Minibinder replacements against a DUF2288 family protein

The target was a DUF2288 family protein from Verrucomicrobiaceae.

Target sequence: MSGPDDDKLRYQMLGDDGLTEEERLKKYTGPVSYDYLLGPLRNGVLVVVHEALDLAEVGMAFIRDDRKRVQAWLDEELLVKADEETFEKREGPEAYTAVVVSPFVLVR

Starting binder sequence: GPSRLIRAELFLYYFDPEESDMSVEEVIELYSSVLRSLAERIKEEEDEEDREEAIDLFRKAYERAEKFAKKNGKYEEFLEFLRRILQ

Predicted structure:
């Protein structure tokens, strides 16, 4: 089942659309389906963001290469690489909110 | 734009093309995107240590992309892309 932003987010993964990454972050944040996430999940580039964190703030830290913040979040398990065996499947076209920071998809 | 070093580092650590359901062409495009990002960083980065790290990550990404492209019969396609990003 495809979410309303699935095609837009795929273009972000593949494309050079002439936007800065900050412009992409604002444009390519949105609801997505489980089906959209299968590729990133299997590729090891799907990152689950803890509810305590602001998804856009995490996206900007990746964009700005804030290594210390990103590493600290990983160390505290506030950011976790999704694993196909444990990632919870949800139904519906808007089951998750995702932000694309190529090549990663940040989700909750 | 600024640095993509953490994204390249995590990508190389986590990504396994053998477990991917992406097409061979899509995998090559993904590696190419990472390589382009690193090439741009190398050109723009004024800090010697960060530039050296970007070069190291570029080499690692290149080696993996080359190996994958050769294994899957797409080496010429990969080389054509490299020529374009290194113009």
């Amino acid at each position: 089942m495809s979410g309303p932003d699935d095609d837009k987010l795929r273009y972000q993964m593949l494309g050079d659309d002439g936007l800065t990454e900050e412009e992409r972050l604002k444009k390519y944040t949105g609801p997505v389906s489980y089906d959209y996430l299968l590729g990133p999940l299997r590729n090891g580039v799907l990152v689950v963001v803890h509810e305590a964190l602001d998804l856009a703030e995490v996206g900007m830290a990746f964009i700005r290469d804030d290594r210390k913040r990103v590493q600290a979040w990983l160390d505290e398990e506030l950011l976790v690489k999704a694993d196909e065996e444990t990632f919870e499947k949800r139904e519906g076209p808007e089951a998750y909110t995702a932000v694309v920071v190529s090549p990663f998809v940040l989700v909750r | 734009g600024p640095s993509r070093l953490i994204r390249a580092e995590l990508f190389l650590y986590y990504f396994d093309p053998e477990e991917s359901d992406m097409s061979v062409e899509e995998v090559i495009e993904l590696y190419s995107s990472v390589l382009r990002s690193l090439a741009e960083r190398i050109k723009e980065e004024e800090d010697e240590e960060d530039r050296e790290e970007a070069i190291d990550l570029f080499r690692k990404a290149y080696e993996r992309a080359e190996k994958f492209a050769k294994k899957n019969g797409k080496y010429e396609e990969f080389l054509e892309f490299l020529r374009r990003i290194l113009q």

All structures and changes in binding described here were computed, not measured.

The first candidate carried Y13K, in the binder's first helix. The predicted outcome for binding was an improvement. Neither the tyrosine nor the lysine touched the target consistently, so the contacts did not explain the gain. Y13K was kept in the baseline, the best design so far.

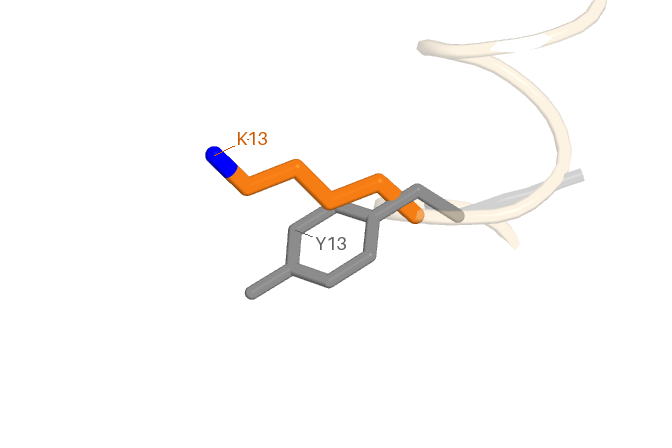
Y13K, with the old side chain in gray and the new one in orange; target residues are blue in the close-ups, but none is near enough to be drawn here. The close-ups each come from a single predicted structure, whose polar contacts are dashed; some don't hold up in repeat predictions, and the text doesn't count them.

The I6A variant, also altered in the first helix, lost predicted affinity. Isoleucine had rested against target D65, R67 and V70, whereas alanine kept only the backbone hydrogen bond to D65. In this pose, the shorter side chain probably left useful surface uncovered. The baseline retained I6.

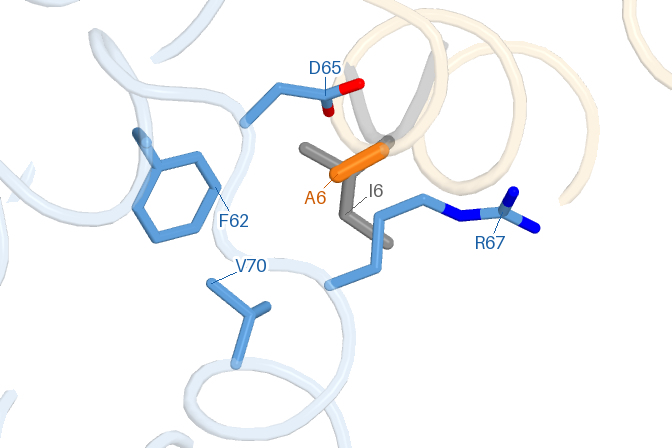
I6A with target F62, D65, R67 and V70.

R4S, in the loop before the first helix, pushed predicted binding upward. In the baseline, arginine only grazed target D65. Serine sat against D65 and hydrogen-bonded to the backbone of target F62, suggesting that a short polar group suited this spot better than a long, flexible one. R4S was carried forward.

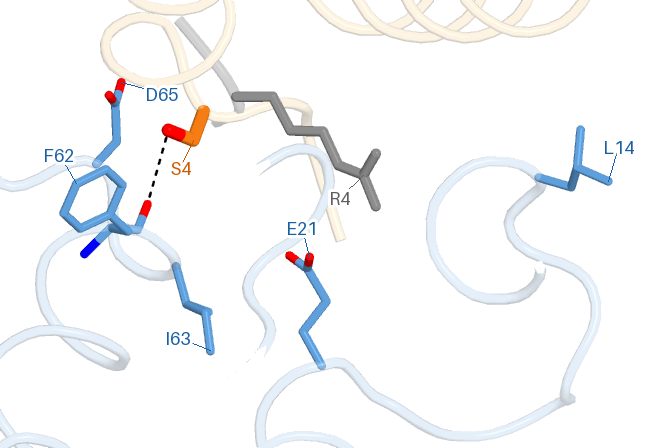
R4S with target L14, E21, F62, I63 and D65.

With E9I, in the first helix, the binder's modelled hold on the target tightened. Glutamate had no persistent contact in the baseline, while isoleucine lay against target R67, whose side chain offers a nonpolar stretch below its charged tip.

The pose also shifted. Binder I6 reached target F62 and D66, and binder K13 met target L74. Binder S4 lost its hydrogen bond to F62, and binder R7 lost both its contact with F62 and its salt bridge to target E21. The gain may therefore have reflected the new seating as much as the isoleucine itself. E9I joined the baseline.

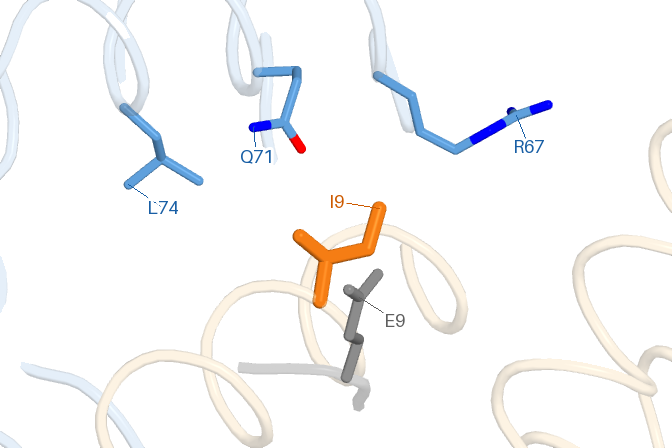
E9I with target R67, Q71 and L74.

The I6L variant was predicted to bind far less tightly than the baseline. Leucine preserved the backbone hydrogen bond to target D65 and the contacts with F62, D65, R67 and V70, missing only D66. Some contacts appeared elsewhere, but binder I9 left target R67, and binder K13 and Y14 left target L74. Leucine's different branching may have disturbed how the helix lay. I6 stayed.

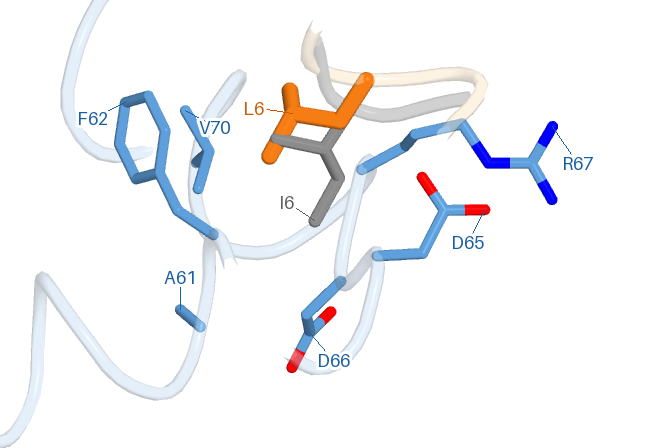
I6L with target A61, F62, D65, D66, R67 and V70.

The next candidate carried L10E, in the first helix. The outcome was a steep decline in predicted binding. Leucine had nestled against target F62, L74 and F104, and with glutamate the binder could not be placed reliably. Burying a carboxylate among nonpolar side chains is costly, which was the likely cause. L10 was retained.

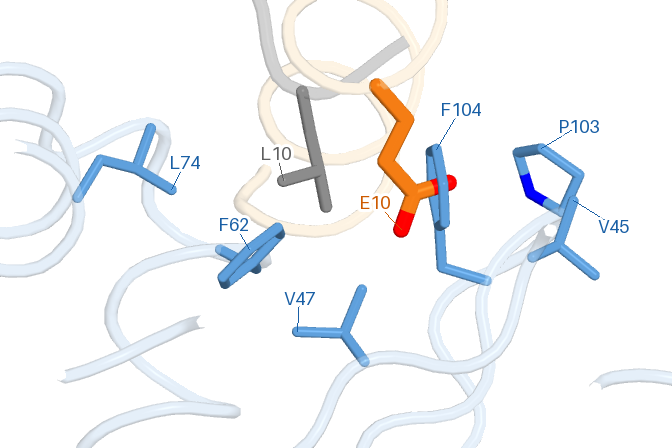
L10E, overlaid on the earlier pose, with target V45, V47, F62, L74, P103 and F104.

The I6A variant, made this time on the baseline containing R4S+E9I, gained predicted affinity. Alanine gave up target D66, R67 and V70 but still touched F62 and D65 and kept the backbone hydrogen bond to D65. Binder Y14 also picked up target F104.

The same replacement had been unfavorable earlier. One reading was that, after the pose shifted, a small residue here let the helix settle more comfortably, although R4S could also have contributed to the reversal. I6A was carried forward.

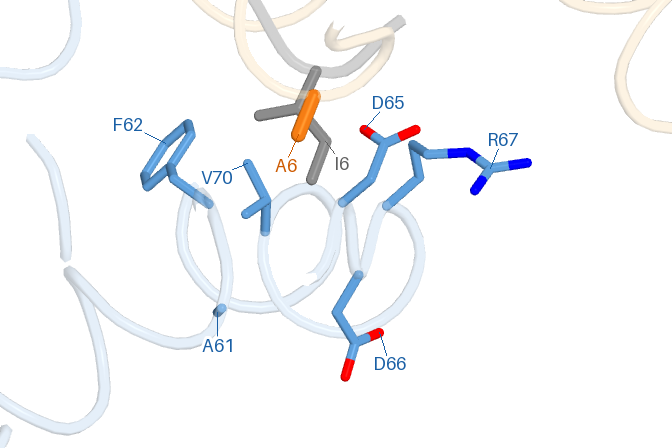
I6A with target A61, F62, D65, D66, R67 and V70.

Basically, E53L, in the third helix, left predicted binding where it was. Leucine still touched target R67 but could not form glutamate's salt bridge. Binder E49 paired with R67 instead, and the like-charged binder R41 was no longer close to it, which may have offset the lost bridge and a lost contact between binder I9 and R67. The baseline kept E53.

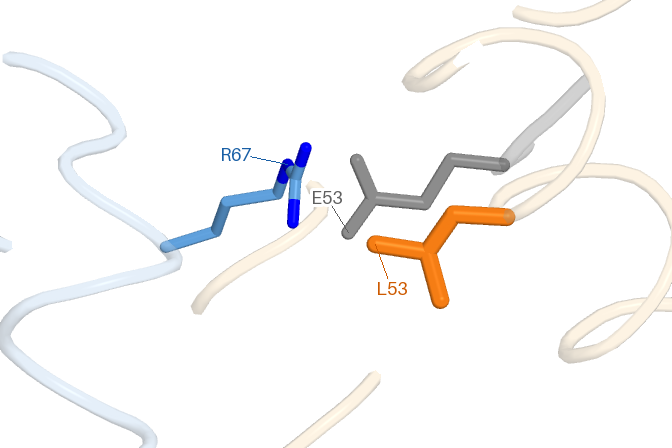
E53L with target R67.

With Y14L, in the first helix, the modelled hold on the target was essentially unchanged. Tyrosine had touched target L74, L79, V80, K81 and F104 and hydrogen-bonded to the backbone of L79. Leucine kept L74, F104 and the backbone-mediated hydrogen bond to K81, and added target V47. Binder L10 also gained L74. Nonpolar contact apparently made up for the ring and its hydroxyl. Y14 stayed.

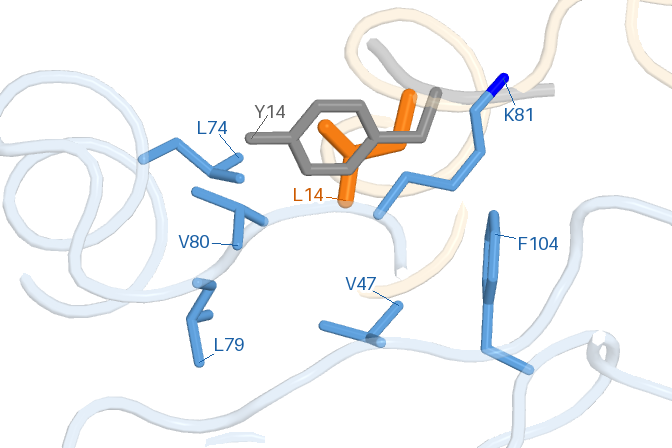
Y14L with target V47, L74, L79, V80, K81 and F104.

The A6Y variant was predicted to bind much more weakly than the baseline. Alanine had fitted against target F62 and D65, but tyrosine yielded no dependable bound arrangement. The ring probably needed more room than this site offered, consistent with alanine outperforming isoleucine and leucine after the pose shift. A6 was retained.

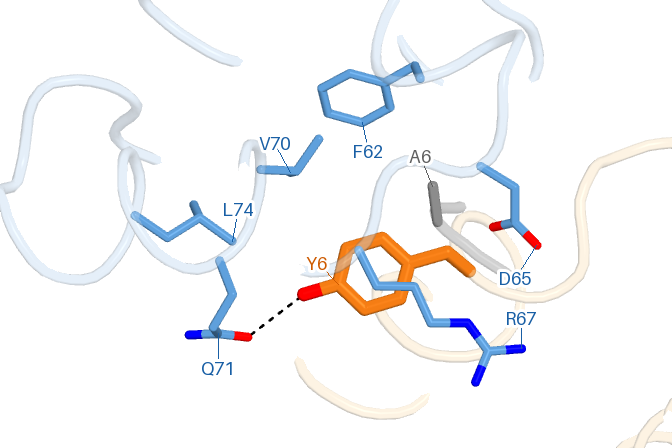
A6Y with target F62, D65, R67, V70, Q71 and L74.

Another candidate carried M22H, in the loop between the first two helices. The predicted outcome was a decline in binding. Histidine touched target N43, as methionine had. However, binder S20 lost its hydrogen bond to the N43 backbone, binder D21 stopped resting against target R42, and binder E53 lay less closely against target R67. The stiffer, more polar ring may have unsettled the loop, outweighing new contacts at binder L5 and F11. M22 stayed.

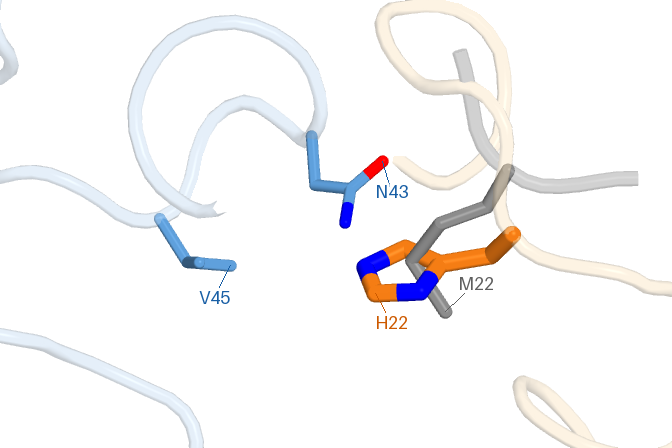
M22H with target N43 and V45.

The L10Y variant lost a great deal of predicted affinity. Leucine contacted target F62 and F104 in this baseline, and tyrosine kept both while adding V47 and L74. The longer contact list did not account for the result. Tyrosine may have crowded the site or, like glutamate, brought a polar group into nonpolar surroundings. L10 was retained.

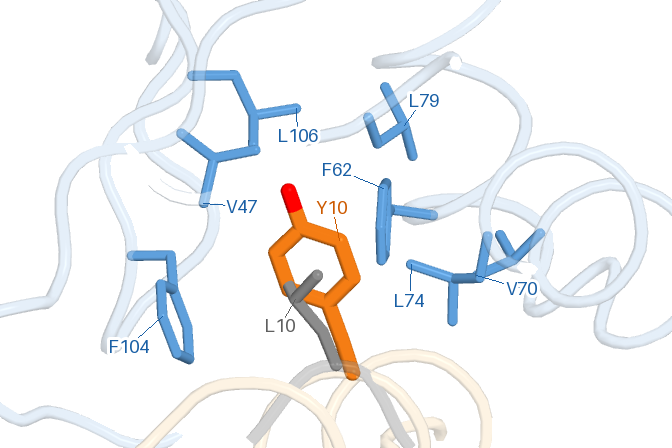
L10Y with target V47, F62, V70, L74, L79, F104 and L106.

D21G, in the loop after the first helix, moved predicted binding neither up nor down. Glycine lost aspartate's side-chain contact with target R42, and binder S20 lost some contact with target N43. The hydrogen bond between the backbones of binder position 21 and R42 survived, suggesting that the main chain mattered more here than the charge. The baseline kept D21.

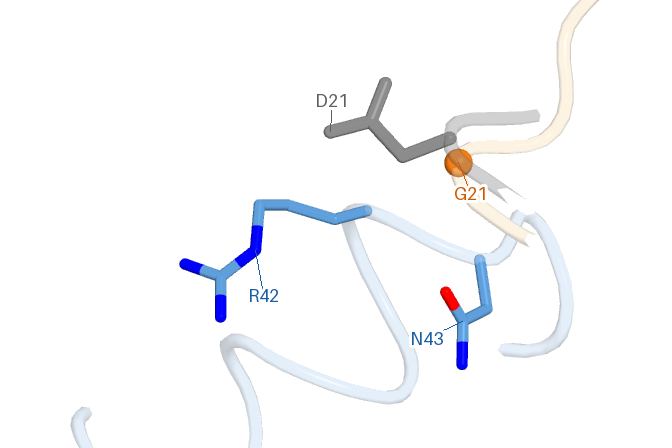
D21G with target R42 and N43.

With R83E, in the fourth helix, the binder's computed hold stayed about the same. Neither residue had a lasting contact with the target, so the charge reversal was presumably too remote to matter. It was not carried forward.

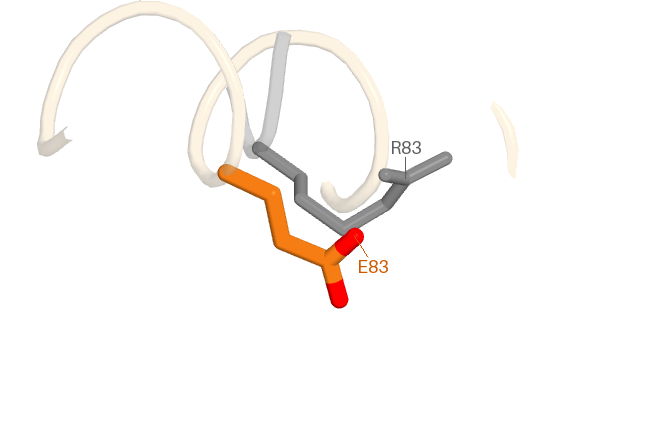
R83E, with no target residue near enough to be drawn.

The R7A variant, altered in the first helix, was predicted to bind about as tightly as the baseline. Arginine had leaned on target V101, whereas alanine only brushed F62, V101 and S102. Binder A6 gained target R67 and V70, perhaps in compensation. Having lost its salt bridge in the earlier pose shift, arginine seemed to contribute little. R7 stayed.

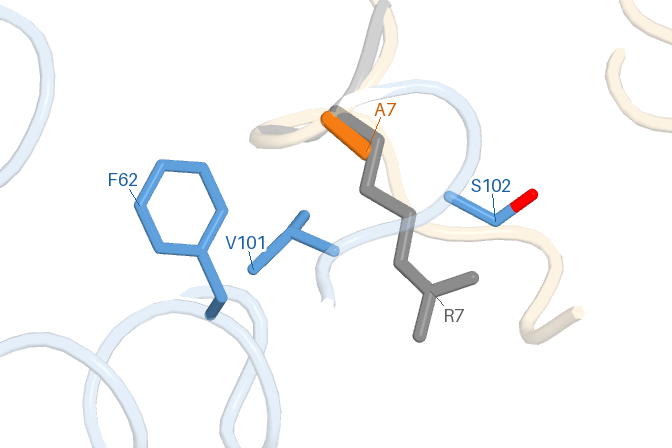
R7A with target F62, V101 and S102.

A further candidate carried L30E, in the second helix. The outcome was no appreciable change in predicted binding. Glutamate touched target P103 as leucine had, with minor rearrangements elsewhere. This contact was probably exposed enough for the carboxylate to remain in water. L30 was retained.

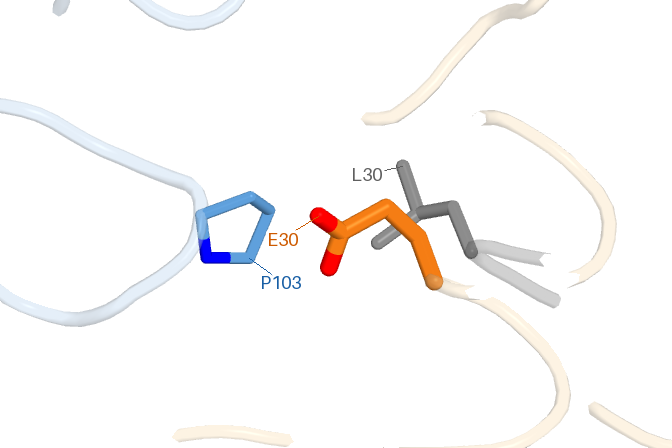
L30E with target P103.

The L10R variant suffered a large loss of predicted affinity. Leucine's contacts with target F62 and F104 gave way to a complex that could not be modelled with confidence. A positive charge appeared no more acceptable among these rings than a negative one. The baseline kept L10.

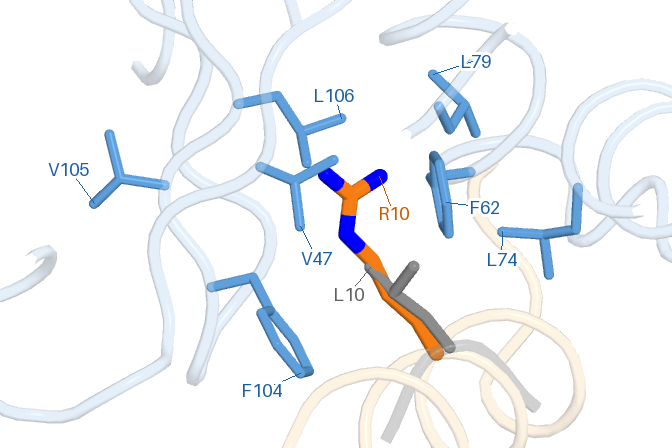
L10R, overlaid on the earlier pose, with target V47, F62, L74, L79, F104, V105 and L106.

The best design overall was R4S+I6A+E9I+Y13K. It was predicted to bind far better than the starting binder, with a confidently modelled interface.

Final binder sequence: GPSSLARAILFLKYFDPEESDMSVEEVIELYSSVLRSLAERIKEEEDEEDREEAIDLFRKAYERAEKFAKKNGKYEEFLEFLRRILQ

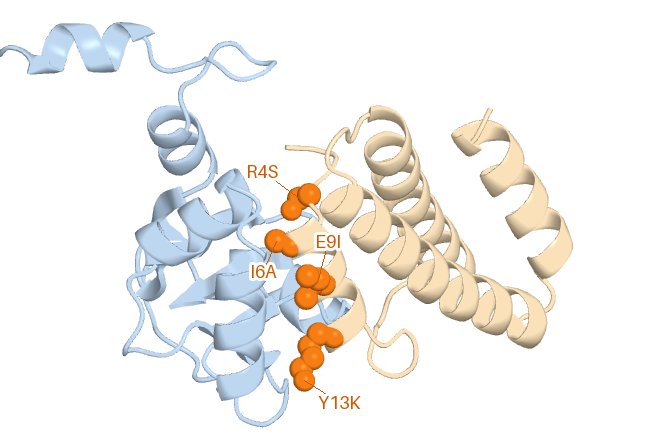
The final complex, with the target in pale blue, the binder in pale orange and the side chains that differ from the start as orange spheres.

The predictions favored a binder whose first helix lay across the target's nonpolar F62, L74 and F104, with the backbone of binder positions 5 and 6 hydrogen-bonded to target D65. Binder position 10 needed a moderately sized nonpolar side chain, with leucine far ahead of glutamate, arginine and tyrosine. Position 6 depended on its context: isoleucine was preferred to alanine early on, but alanine did best once R4S+E9I were present, and leucine and tyrosine were to be avoided.

Around that core, the predictions favored a small polar serine at binder position 4, a nonpolar isoleucine at 9 against target R67, and lysine at 13, which came to touch target L74. Position 14 accepted tyrosine or leucine against target L74 and F104. The binder loop at 20 to 22 met target R42 and N43, partly through backbone hydrogen bonds, and did better with methionine than histidine at 22. Binder positions 7, 21, 30, 53 and 83 each tolerated the one replacement tried. Overall, the predictions favored a close fit at positions 6 and 10, with no added bulk or buried charge, over simply making more contacts.